# Substitutions at the interface between a nanobody and a response regulator

The starting design was a 124-residue nanobody modelled against a response regulator from Acetobacteraceae. Every structure and binding outcome described here was computed rather than measured.

Target sequence: MANHGSNTGHRPLKVLVVEDELLIADYLGQVIEDAGHEVAGIAPTVAAALRILDGETVDLVSLDVKLPGGADGVDLAGMLRARGGPPFLFVTGSGDPAFRARCEATGPLAILQKPVSPSALTAVLASAARGAERQEESGPSGSPPRDACG

Starting nanobody: QVQLQESGGGLEQAGDSLRLSCAASGLTVEFHSMGWFRQAPGKEREFVAYINALDGSTYYTNSVKGRFTISRDNAKNTVYLQMNSLKPEDTAVYYCARARFFTGVVVPEGYRYWGQGTQVTVSS

Backbone model:
């Protein structure tokens, strides 16, 4: 019975979860699937994330910032921007302002604090799904012409 | 839409070999942990084997270790269960399934999508 949140009046997003803590990754995956979207995969490292991105269509990436190995989630966000990859959000346990500034500089859709609220993640997913739908509708140029104050 | 389709079941003699296939569509088998379960008549569905997402490491229930091998062919998007040295106790409907995530992969509750099953019957 698929009666959980159906904020997806459109095709499901394929979401990649980049997270090395398995219980958190499972939790995030469950929220995504309950919201009517698909998990493209769960990647515990930047290298695993890149493998999935190379082999699968991914519509959105959820990035934990602290990951094992040499590259972290902010590094991966930079790679996504550089290669024109999908939009992303951060999931983080850190409240450090310098760390937050680093994340914001990459242009994420959101930065969510652990423990992640299901309603907060679901809202980001819904916003991402509406953004994807507008891009599919908009012909060659979809940018709004007015600058945003602020 | 995710679909898993098992095939390759049949009637075998004890000691024979058989390979089951699980063709997947709507998901990429390399990027998910995939498992085989079986259910004998009147019994609960029990774990047989799984293969982890990406690195392909495997785990087996004790009664099949050394006899069964789970593998995948990423180009065909298919998971296999090679069953050697079959015993009458292996008689069951065999199910392929996609794990939700990385945890709980040895219980049915850890799996989200299931195939319809393929019958394996082993006579003595």
């Amino acid at each position: 019975m698929a009666n959980h949140g159906s904020n997806t009046g459109h095709r499901p997003l394929k979401v990649l979860v980049v997270e090395d803590e398995l219980l958190i990754a499972d939790y995030l995956g469950q929220v995504i699937e309950d919201a009517g979207h698909e998990v493209a995969g769960i990647a515990p490292t930047v290298a695993a994330a890149l493998r999935i991105l190379d082999g699968e269509t991914v519509d959105l990436v959820s990035l934990d910032v602290k990951l094992p190995g040499g590259a972290d989630g902010v590094d991966l966000a930079g790679m996504l921007r550089a290669r024109g990859g999908p939009p992303f959000l951060f999931v983080t346990g850190s409240g450090d302002p310098a760390f937050r500034a680093r994340c914001e500089a990459t242009g994420p859709l959101a930065i969510l604090q652990k423990p992640v609220s299901p309603s907060a993640l679901t809202a980001v997913l819904a916003s991402a799904a509406r953004g994807a739908e507008r891009q599919e509708e908009s012909g060659p140029s979809g940018s709004p012409p007015r600058d945003a104050c602020g | 839409q995710v679909q898993l389709q098992e095939s390759g079941g049949g009637l075998e003699q004890a000691g024979d070999s058989l390979r089951l296939s699980c063709a997947a569509s709507g998901l990429t088998v390399e990027f998910h942990s995939m498992g085989w379960f079986r259910q004998a008549p009147g019994k609960e569905r029990e774990f047989v084997a799984y293969i982890n997402a990406l690195d392909g490491s495997t785990y087996y229930t004790n009664s099949v270790k050394g006899r069964f091998t789970i593998s995948r062919d990423n180009a065909k998007n298919t998971v296999y269960l090679q069953m050697n040295s079959l015993k009458p106790e292996d008689t069951a409907v065999y199910y392929c399934a996609r794990a939700r995530f990385f945890t709980g992969v040895v219980v049915p509750e850890g799996y989200r999508y299931w195939g319809q099953g393929t019958q394996v019957t082993v006579s003595s």

Residues are numbered sequentially along each chain, not by an antibody scheme. The nanobody's CDR3 loop lay against a target helix, with Phe101 and Phe102 providing packing while Arg98, Arg100 and Arg112 formed salt bridges to the target's Glu33. CDR1 and CDR2 met a second patch, around the target's Arg51 and Ile52.

## The charged contacts and their neighbors

The first design combined p.Glu30Lys + p.Arg98Lys + p.Tyr113Gly. The original residues had, respectively, paired with target Arg51, paired with target Glu33 and grazed target Glu38. The variant's predicted grip was far looser than before, and no reliable pose emerged. Lysine may have repelled Arg51, but its effect could not be separated from the others.

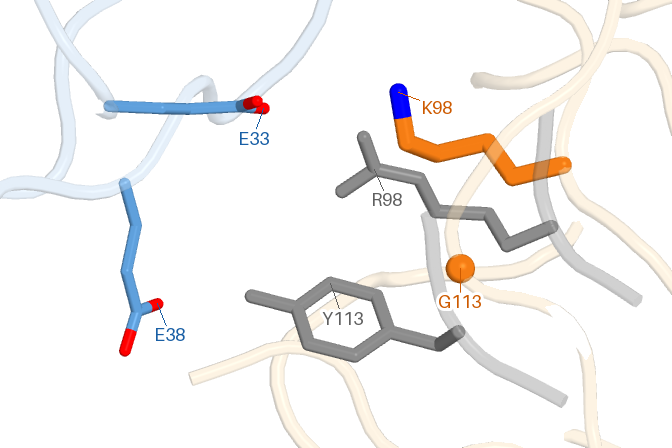
Substitutions p.Arg98Lys + p.Tyr113Gly near target Glu33 and Glu38, with old side chains gray, new ones orange and target residues blue. Only one of the repeated predictions is pictured each time, with dashes for its possible hydrogen bonds; some don't hold up in repeat predictions, and the text doesn't count them.

Next, p.Ser33Leu changed a CDR1 residue that had no stable contact with the target. It was predicted to be about neutral for binding. Leucine found no lasting partner either, which probably explains the result, although Phe101 lost its packing against target Gly29.

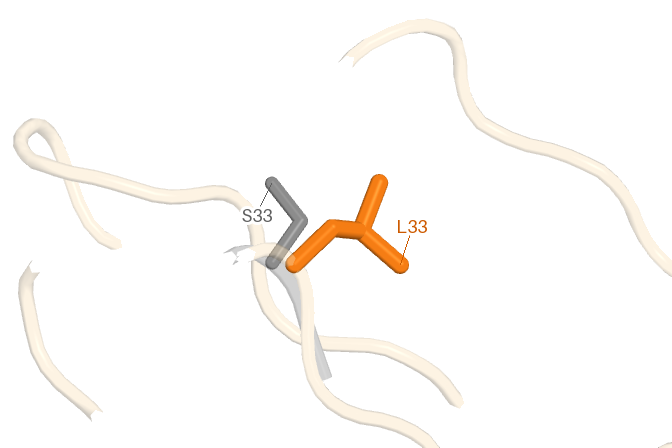
Substitution p.Ser33Leu, with no target residue close enough to draw.

In p.Glu30Tyr + p.Arg100Ser + p.Tyr113Asn, the old residues had supplied salt bridges to target Arg51 and Glu33 and a faint contact with target Glu38. What the combination did, in the prediction, was reduce binding sharply. The nanobody could not be placed with confidence, plausibly because two complementary charges were gone at once.

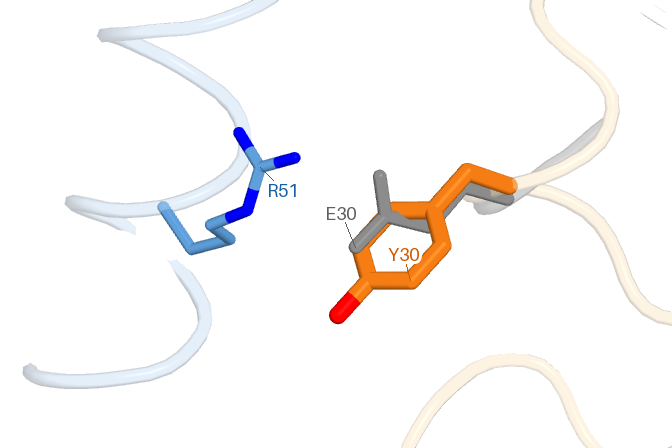
Substitution p.Glu30Tyr, overlaid on the earlier pose beside target Arg51.

## The packing surfaces and the CDR1 edge

Still on the starting design, p.Phe101Val replaced a CDR3 ring that rested against target Asp26, Gly29, Gln30, Glu33, Val39 and Ile42. The modelled grip was looser than before. No dependable pose was found, but short, branched valine probably could not span that surface.

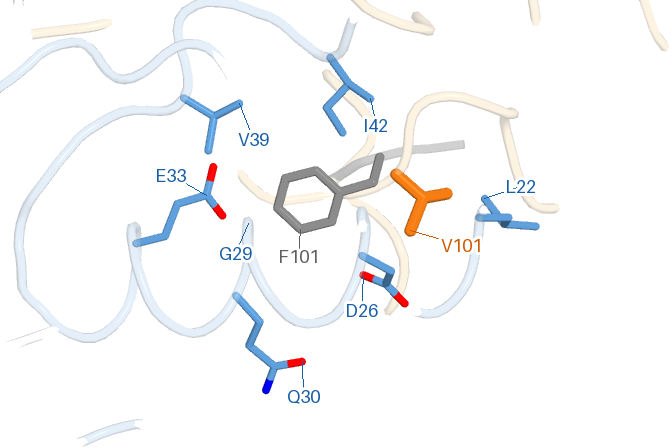
Substitution p.Phe101Val among target Asp26, Gly29, Gln30, Glu33, Val39 and Ile42.

In CDR1, p.Thr28Gln replaced a residue hydrogen-bonded to target Glu56. The substitution was computed to be roughly neutral. Gln28 bonded to Glu56 through its backbone, so the longer side chain apparently added little.

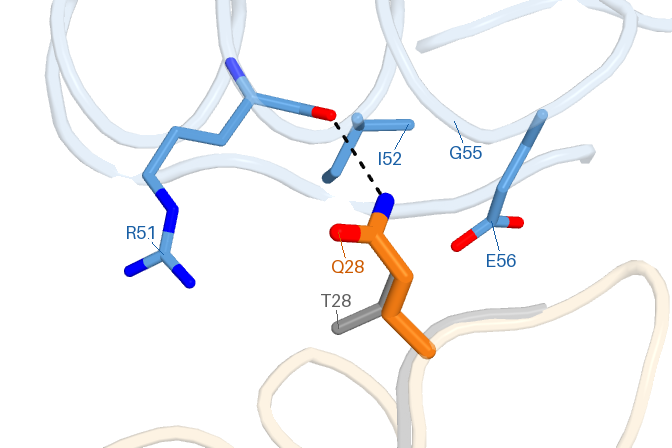
Substitution p.Thr28Gln near target Arg51, Ile52, Gly55 and Glu56, with the old binder overlaid on the new pose.

The design p.Thr28His + p.Leu54Phe + p.Phe101Tyr involved all three loops. Thr28 had bonded to target Glu56, Leu54 in CDR2 had leaned on target Ile52, and Phe101 had covered the helix face. Their joint effect was to boost predicted binding greatly, and this became the working design.

Phe54 spread over target Ala48, Arg51 and Ile52, Tyr101 lay against target Asp26 and Gln30, and His28 only brushed target Gly55 and Glu56. Elsewhere, the backbone of Gly26 bonded to target Lys14, and Phe102 reached target Pro44. Broader packing by the new CDR2 ring may have helped, but no substitution could be credited alone.

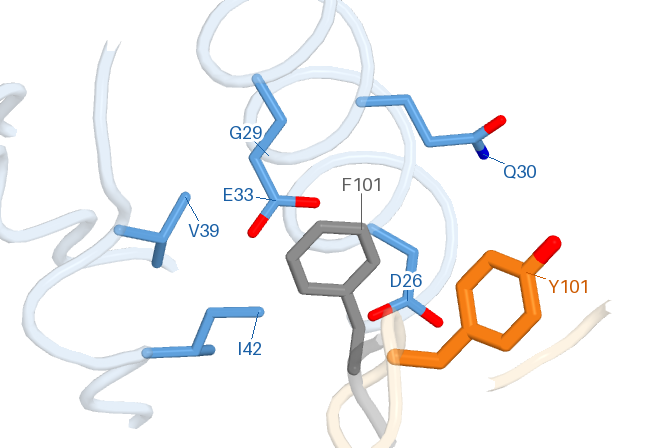
Substitution p.Phe101Tyr among target Asp26, Gly29, Gln30, Glu33, Val39 and Ile42.

On that background came p.Gly26Glu + p.Phe102Gln + p.Tyr113Arg. Gly26 had bonded to target Lys14, Phe102 had touched target Leu22, Asp26, Ile42 and Pro44, and Tyr113 had skimmed target Glu38. The predicted grip was much looser. Neither Glu26 nor Arg113 held a steady contact, while Gln102 kept most of the old ring's partners, though not Pro44. Phe54 traded target Ala48 and Ile52 for Leu22 and Pro44, suggesting a disturbance beyond the substituted sites.

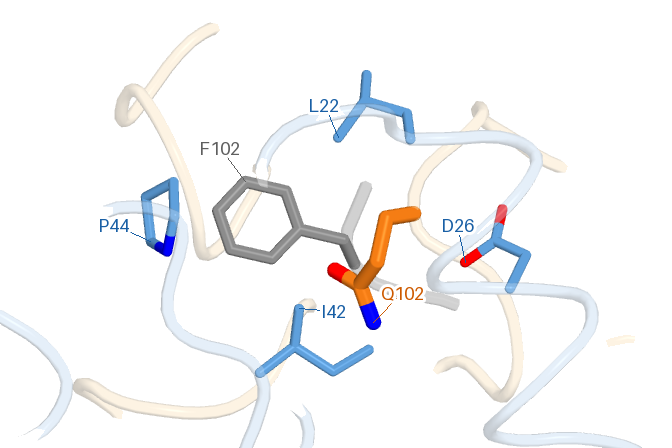
Substitution p.Phe102Gln beside target Leu22, Asp26, Ile42 and Pro44.

The substitution p.Phe31Met replaced a CDR1 ring that, in the working design, packed only against target Ile52. It was predicted to be favorable for binding and was carried forward. The pose shifted, and Met31 nestled against target Ala48, Arg51 and Ile52. Leu27 gained contact with target Glu56, and His28 with target Arg51, although bonds to target Lys14 and Ala40 were lost, as was Phe54's contact with Ile52. Flexible methionine probably followed this helical surface better than a rigid ring.

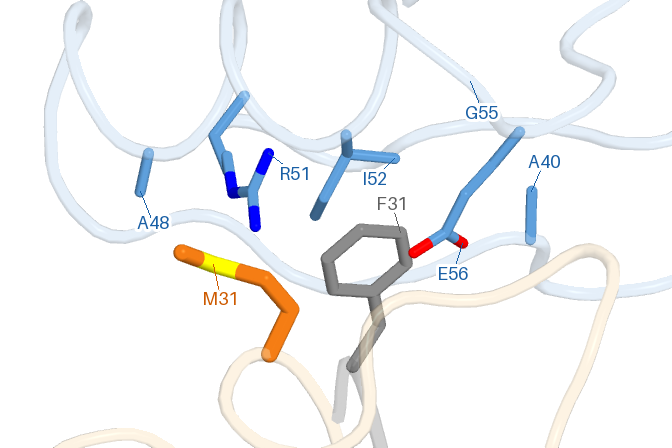
Substitution p.Phe31Met near target Ala48, Arg51, Ile52 and Glu56.

## The loops facing the target's acidic residues

In CDR3, p.Thr103His changed a residue that by then made only glancing contact with target Asp26. What it did was reduce computed binding substantially, leaving no trustworthy pose. So faint a contact does not explain the loss, though histidine may have been too bulky for the loop.

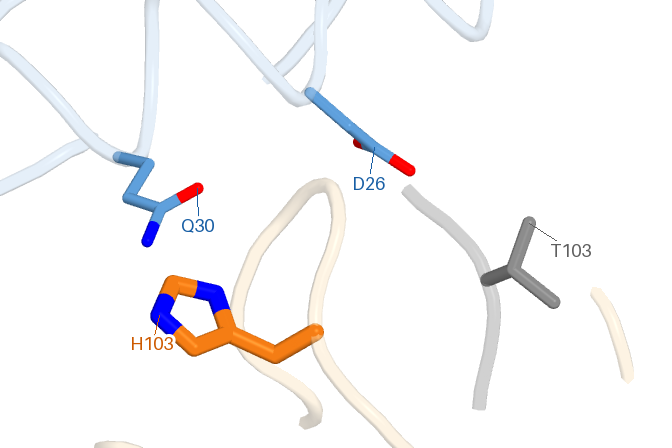
Substitution p.Thr103His, overlaid on the earlier pose near target Asp26 and Gln30.

With p.Tyr101Leu, the ring lying against target Gly29, Gln30, Glu33 and Val39 became an aliphatic side chain. The expected grip was far looser, and the pose was uncertain. Leucine may have covered too little of the helix, at least with the rest of the working design unchanged.

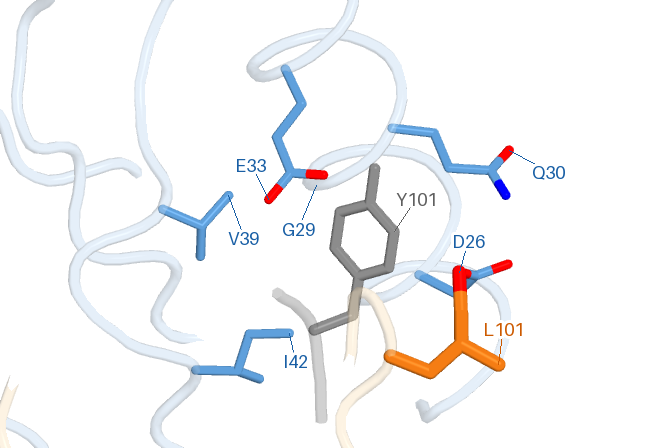
Substitution p.Tyr101Leu among target Gly29, Gln30, Glu33 and Val39.

The substitution p.His28Thr restored the starting residue. His28 had been hydrogen-bonding to target Arg51, Asp54 and Glu56, and packing against Arg51 and Glu56. The reversal was predicted to be strongly unfavorable. Thr28 kept only its backbone bond to Glu56, suggesting that the reach and polar ring of histidine mattered in this setting.

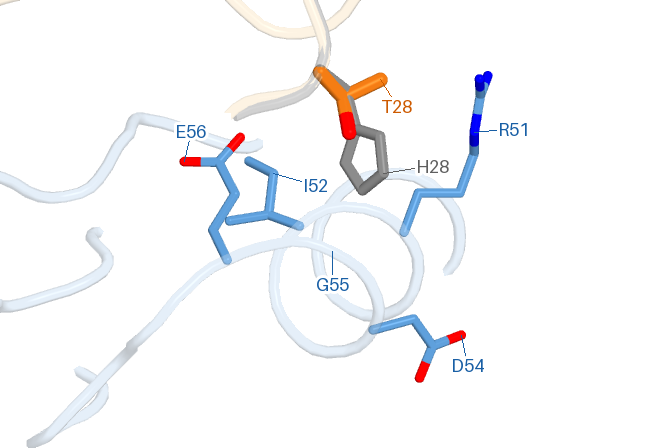
Substitution p.His28Thr beside target Arg51, Asp54 and Glu56.

Near the end of CDR3, p.Arg112His replaced a residue that formed a salt bridge with target Glu33 and rested on target Glu38. Its effect was to cut modelled binding steeply. No convincing pose remained, perhaps because histidine, shorter and mostly uncharged, was a poor match for those glutamates.

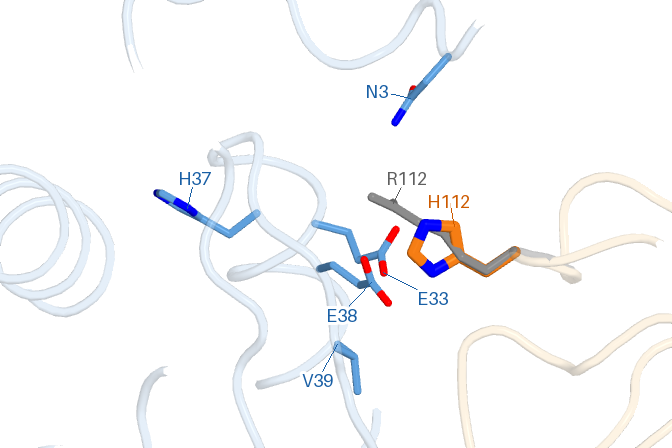
Substitution p.Arg112His, overlaid on the earlier pose near target Glu33, His37 and Glu38.

## The CDR3 tip and the Arg51 patch

The design p.Glu30Asp + p.Phe102Tyr + p.Thr103His altered the partner of target Arg51, the ring against target Leu22 and Ile42, and the threonine beside target Asp26. Its predicted grip was much looser than the working design's, and its contacts could not be assigned. Histidine at 103 had already been costly alone, so this said little about the other two substitutions.

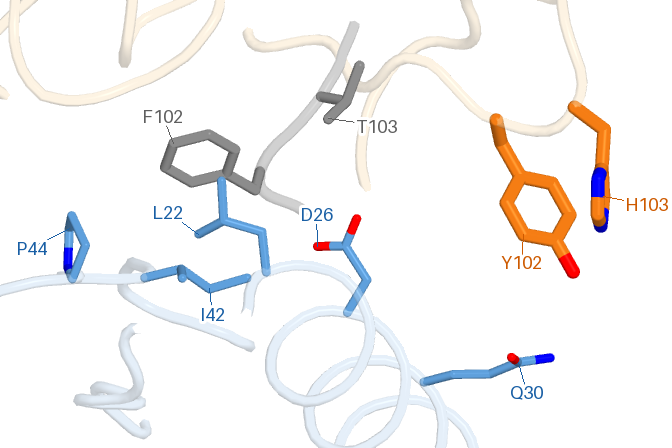
Substitutions p.Phe102Tyr + p.Thr103His, overlaid on the earlier pose near target Leu22, Asp26, Gln30 and Ile42.

In p.Tyr101Leu + p.Phe102Tyr + p.Thr103His, three consecutive residues changed that had lined the target helix from Leu22 to Glu33. The combination was computed to be highly unfavorable, again without a credible pose. Two of its substitutions had each weakened predicted binding separately, leaving the effect of Tyr102 unresolved.

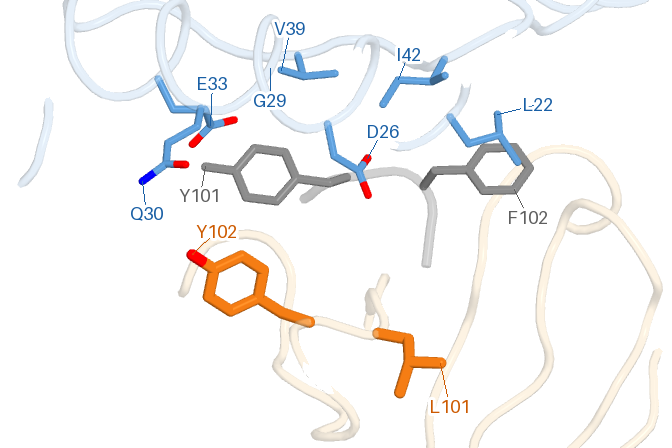
Substitutions p.Tyr101Leu + p.Phe102Tyr, overlaid on the earlier pose near target Leu22, Asp26, Glu33 and Ile42.

Next came p.His28Thr + p.Glu30Asp + p.Tyr101Leu. His28 had engaged target Arg51, Asp54 and Glu56, Glu30 had paired with that same arginine, and Tyr101 had covered the helix around target Gly29. Together they left predicted binding about as it was, and the working design was retained.

Asp30 preserved the salt bridge, Thr28 kept only the backbone bond to Glu56, and Leu101 touched only Gly29. These contacts do not explain why two individually damaging substitutions were tolerated here. The result cautions against simply adding up single effects.

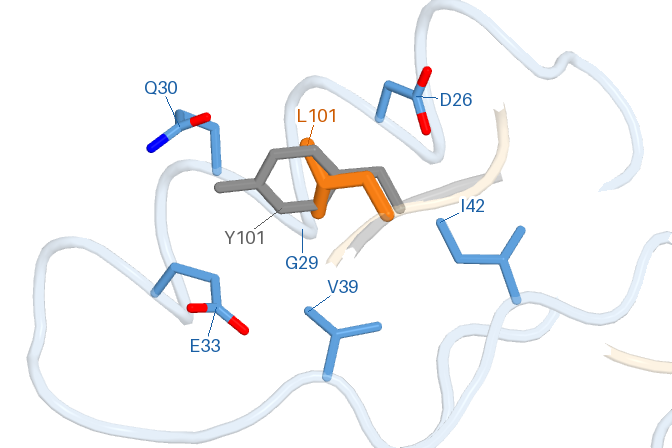
Substitution p.Tyr101Leu near target Asp26, Gly29, Gln30 and Glu33.

The substitution p.Phe102Ser changed a residue that packed against target Leu22 and Ile42 and bonded through its backbone to target Asp26. The variant's predicted grip was tighter than before, and it became the working design. Ser102 kept those contacts and added a side-chain hydrogen bond to Asp26. Tyr101 gained a hydrogen bond to target Glu33, while Arg112 lost its salt bridge there and Tyr113 lost packing against target Glu38. A small hydroxyl side chain probably suited the neighboring carboxylate better than a large ring.

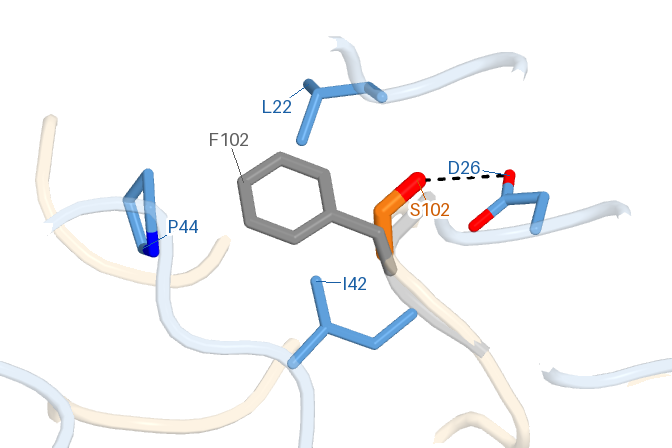
Substitution p.Phe102Ser beside target Leu22, Asp26, Ile42 and Pro44.

## The whole interface

The best design carried p.Thr28His + p.Phe31Met + p.Leu54Phe + p.Phe101Tyr + p.Phe102Ser. It was predicted to bind far better than the starting nanobody, with a confidently modelled interface.

Final nanobody: QVQLQESGGGLEQAGDSLRLSCAASGLHVEMHSMGWFRQAPGKEREFVAYINAFDGSTYYTNSVKGRFTISRDNAKNTVYLQMNSLKPEDTAVYYCARARYSTGVVVPEGYRYWGQGTQVTVSS

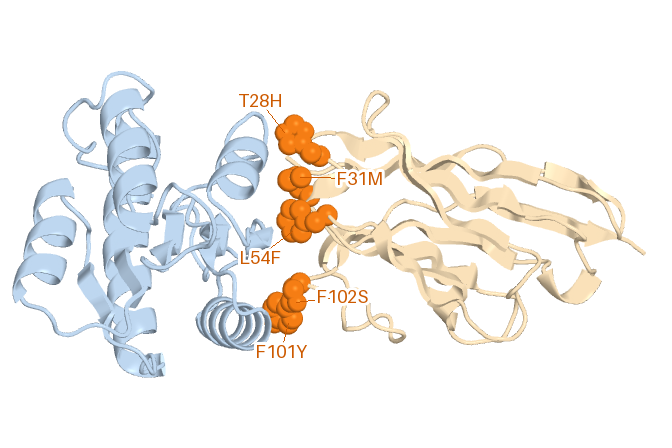
The final complex, with the target pale blue, the binder pale orange and side chains that differ from the start shown as orange spheres.

Around the target's Pro44, Ala48 and Ile52, the predictions favored hydrophobic cover from flexible Met31 and aromatic Phe54, though the latter was never tested alone. Beside them, they favored histidine at binder position 28 to hydrogen-bond with the target backbone, and an acidic residue at 30 facing target Arg51.

Along the acidic helix, they favored an aromatic residue at binder position 101 and a small hydrogen-bond donor at 102. Arginines completed this side, with Arg100 pairing with target Glu33, Arg112 pairing with target Glu38, and Arg98 bonding to the backbone of target Val39 and Ala40.

The predictions disfavored histidine at binder positions 103 and 112, and the combinations that removed or reversed interface charges while replacing Tyr113. They also disfavored threonine at 28 or an aliphatic residue at 101 as single substitutions, although those preferences depended on the surrounding sequence.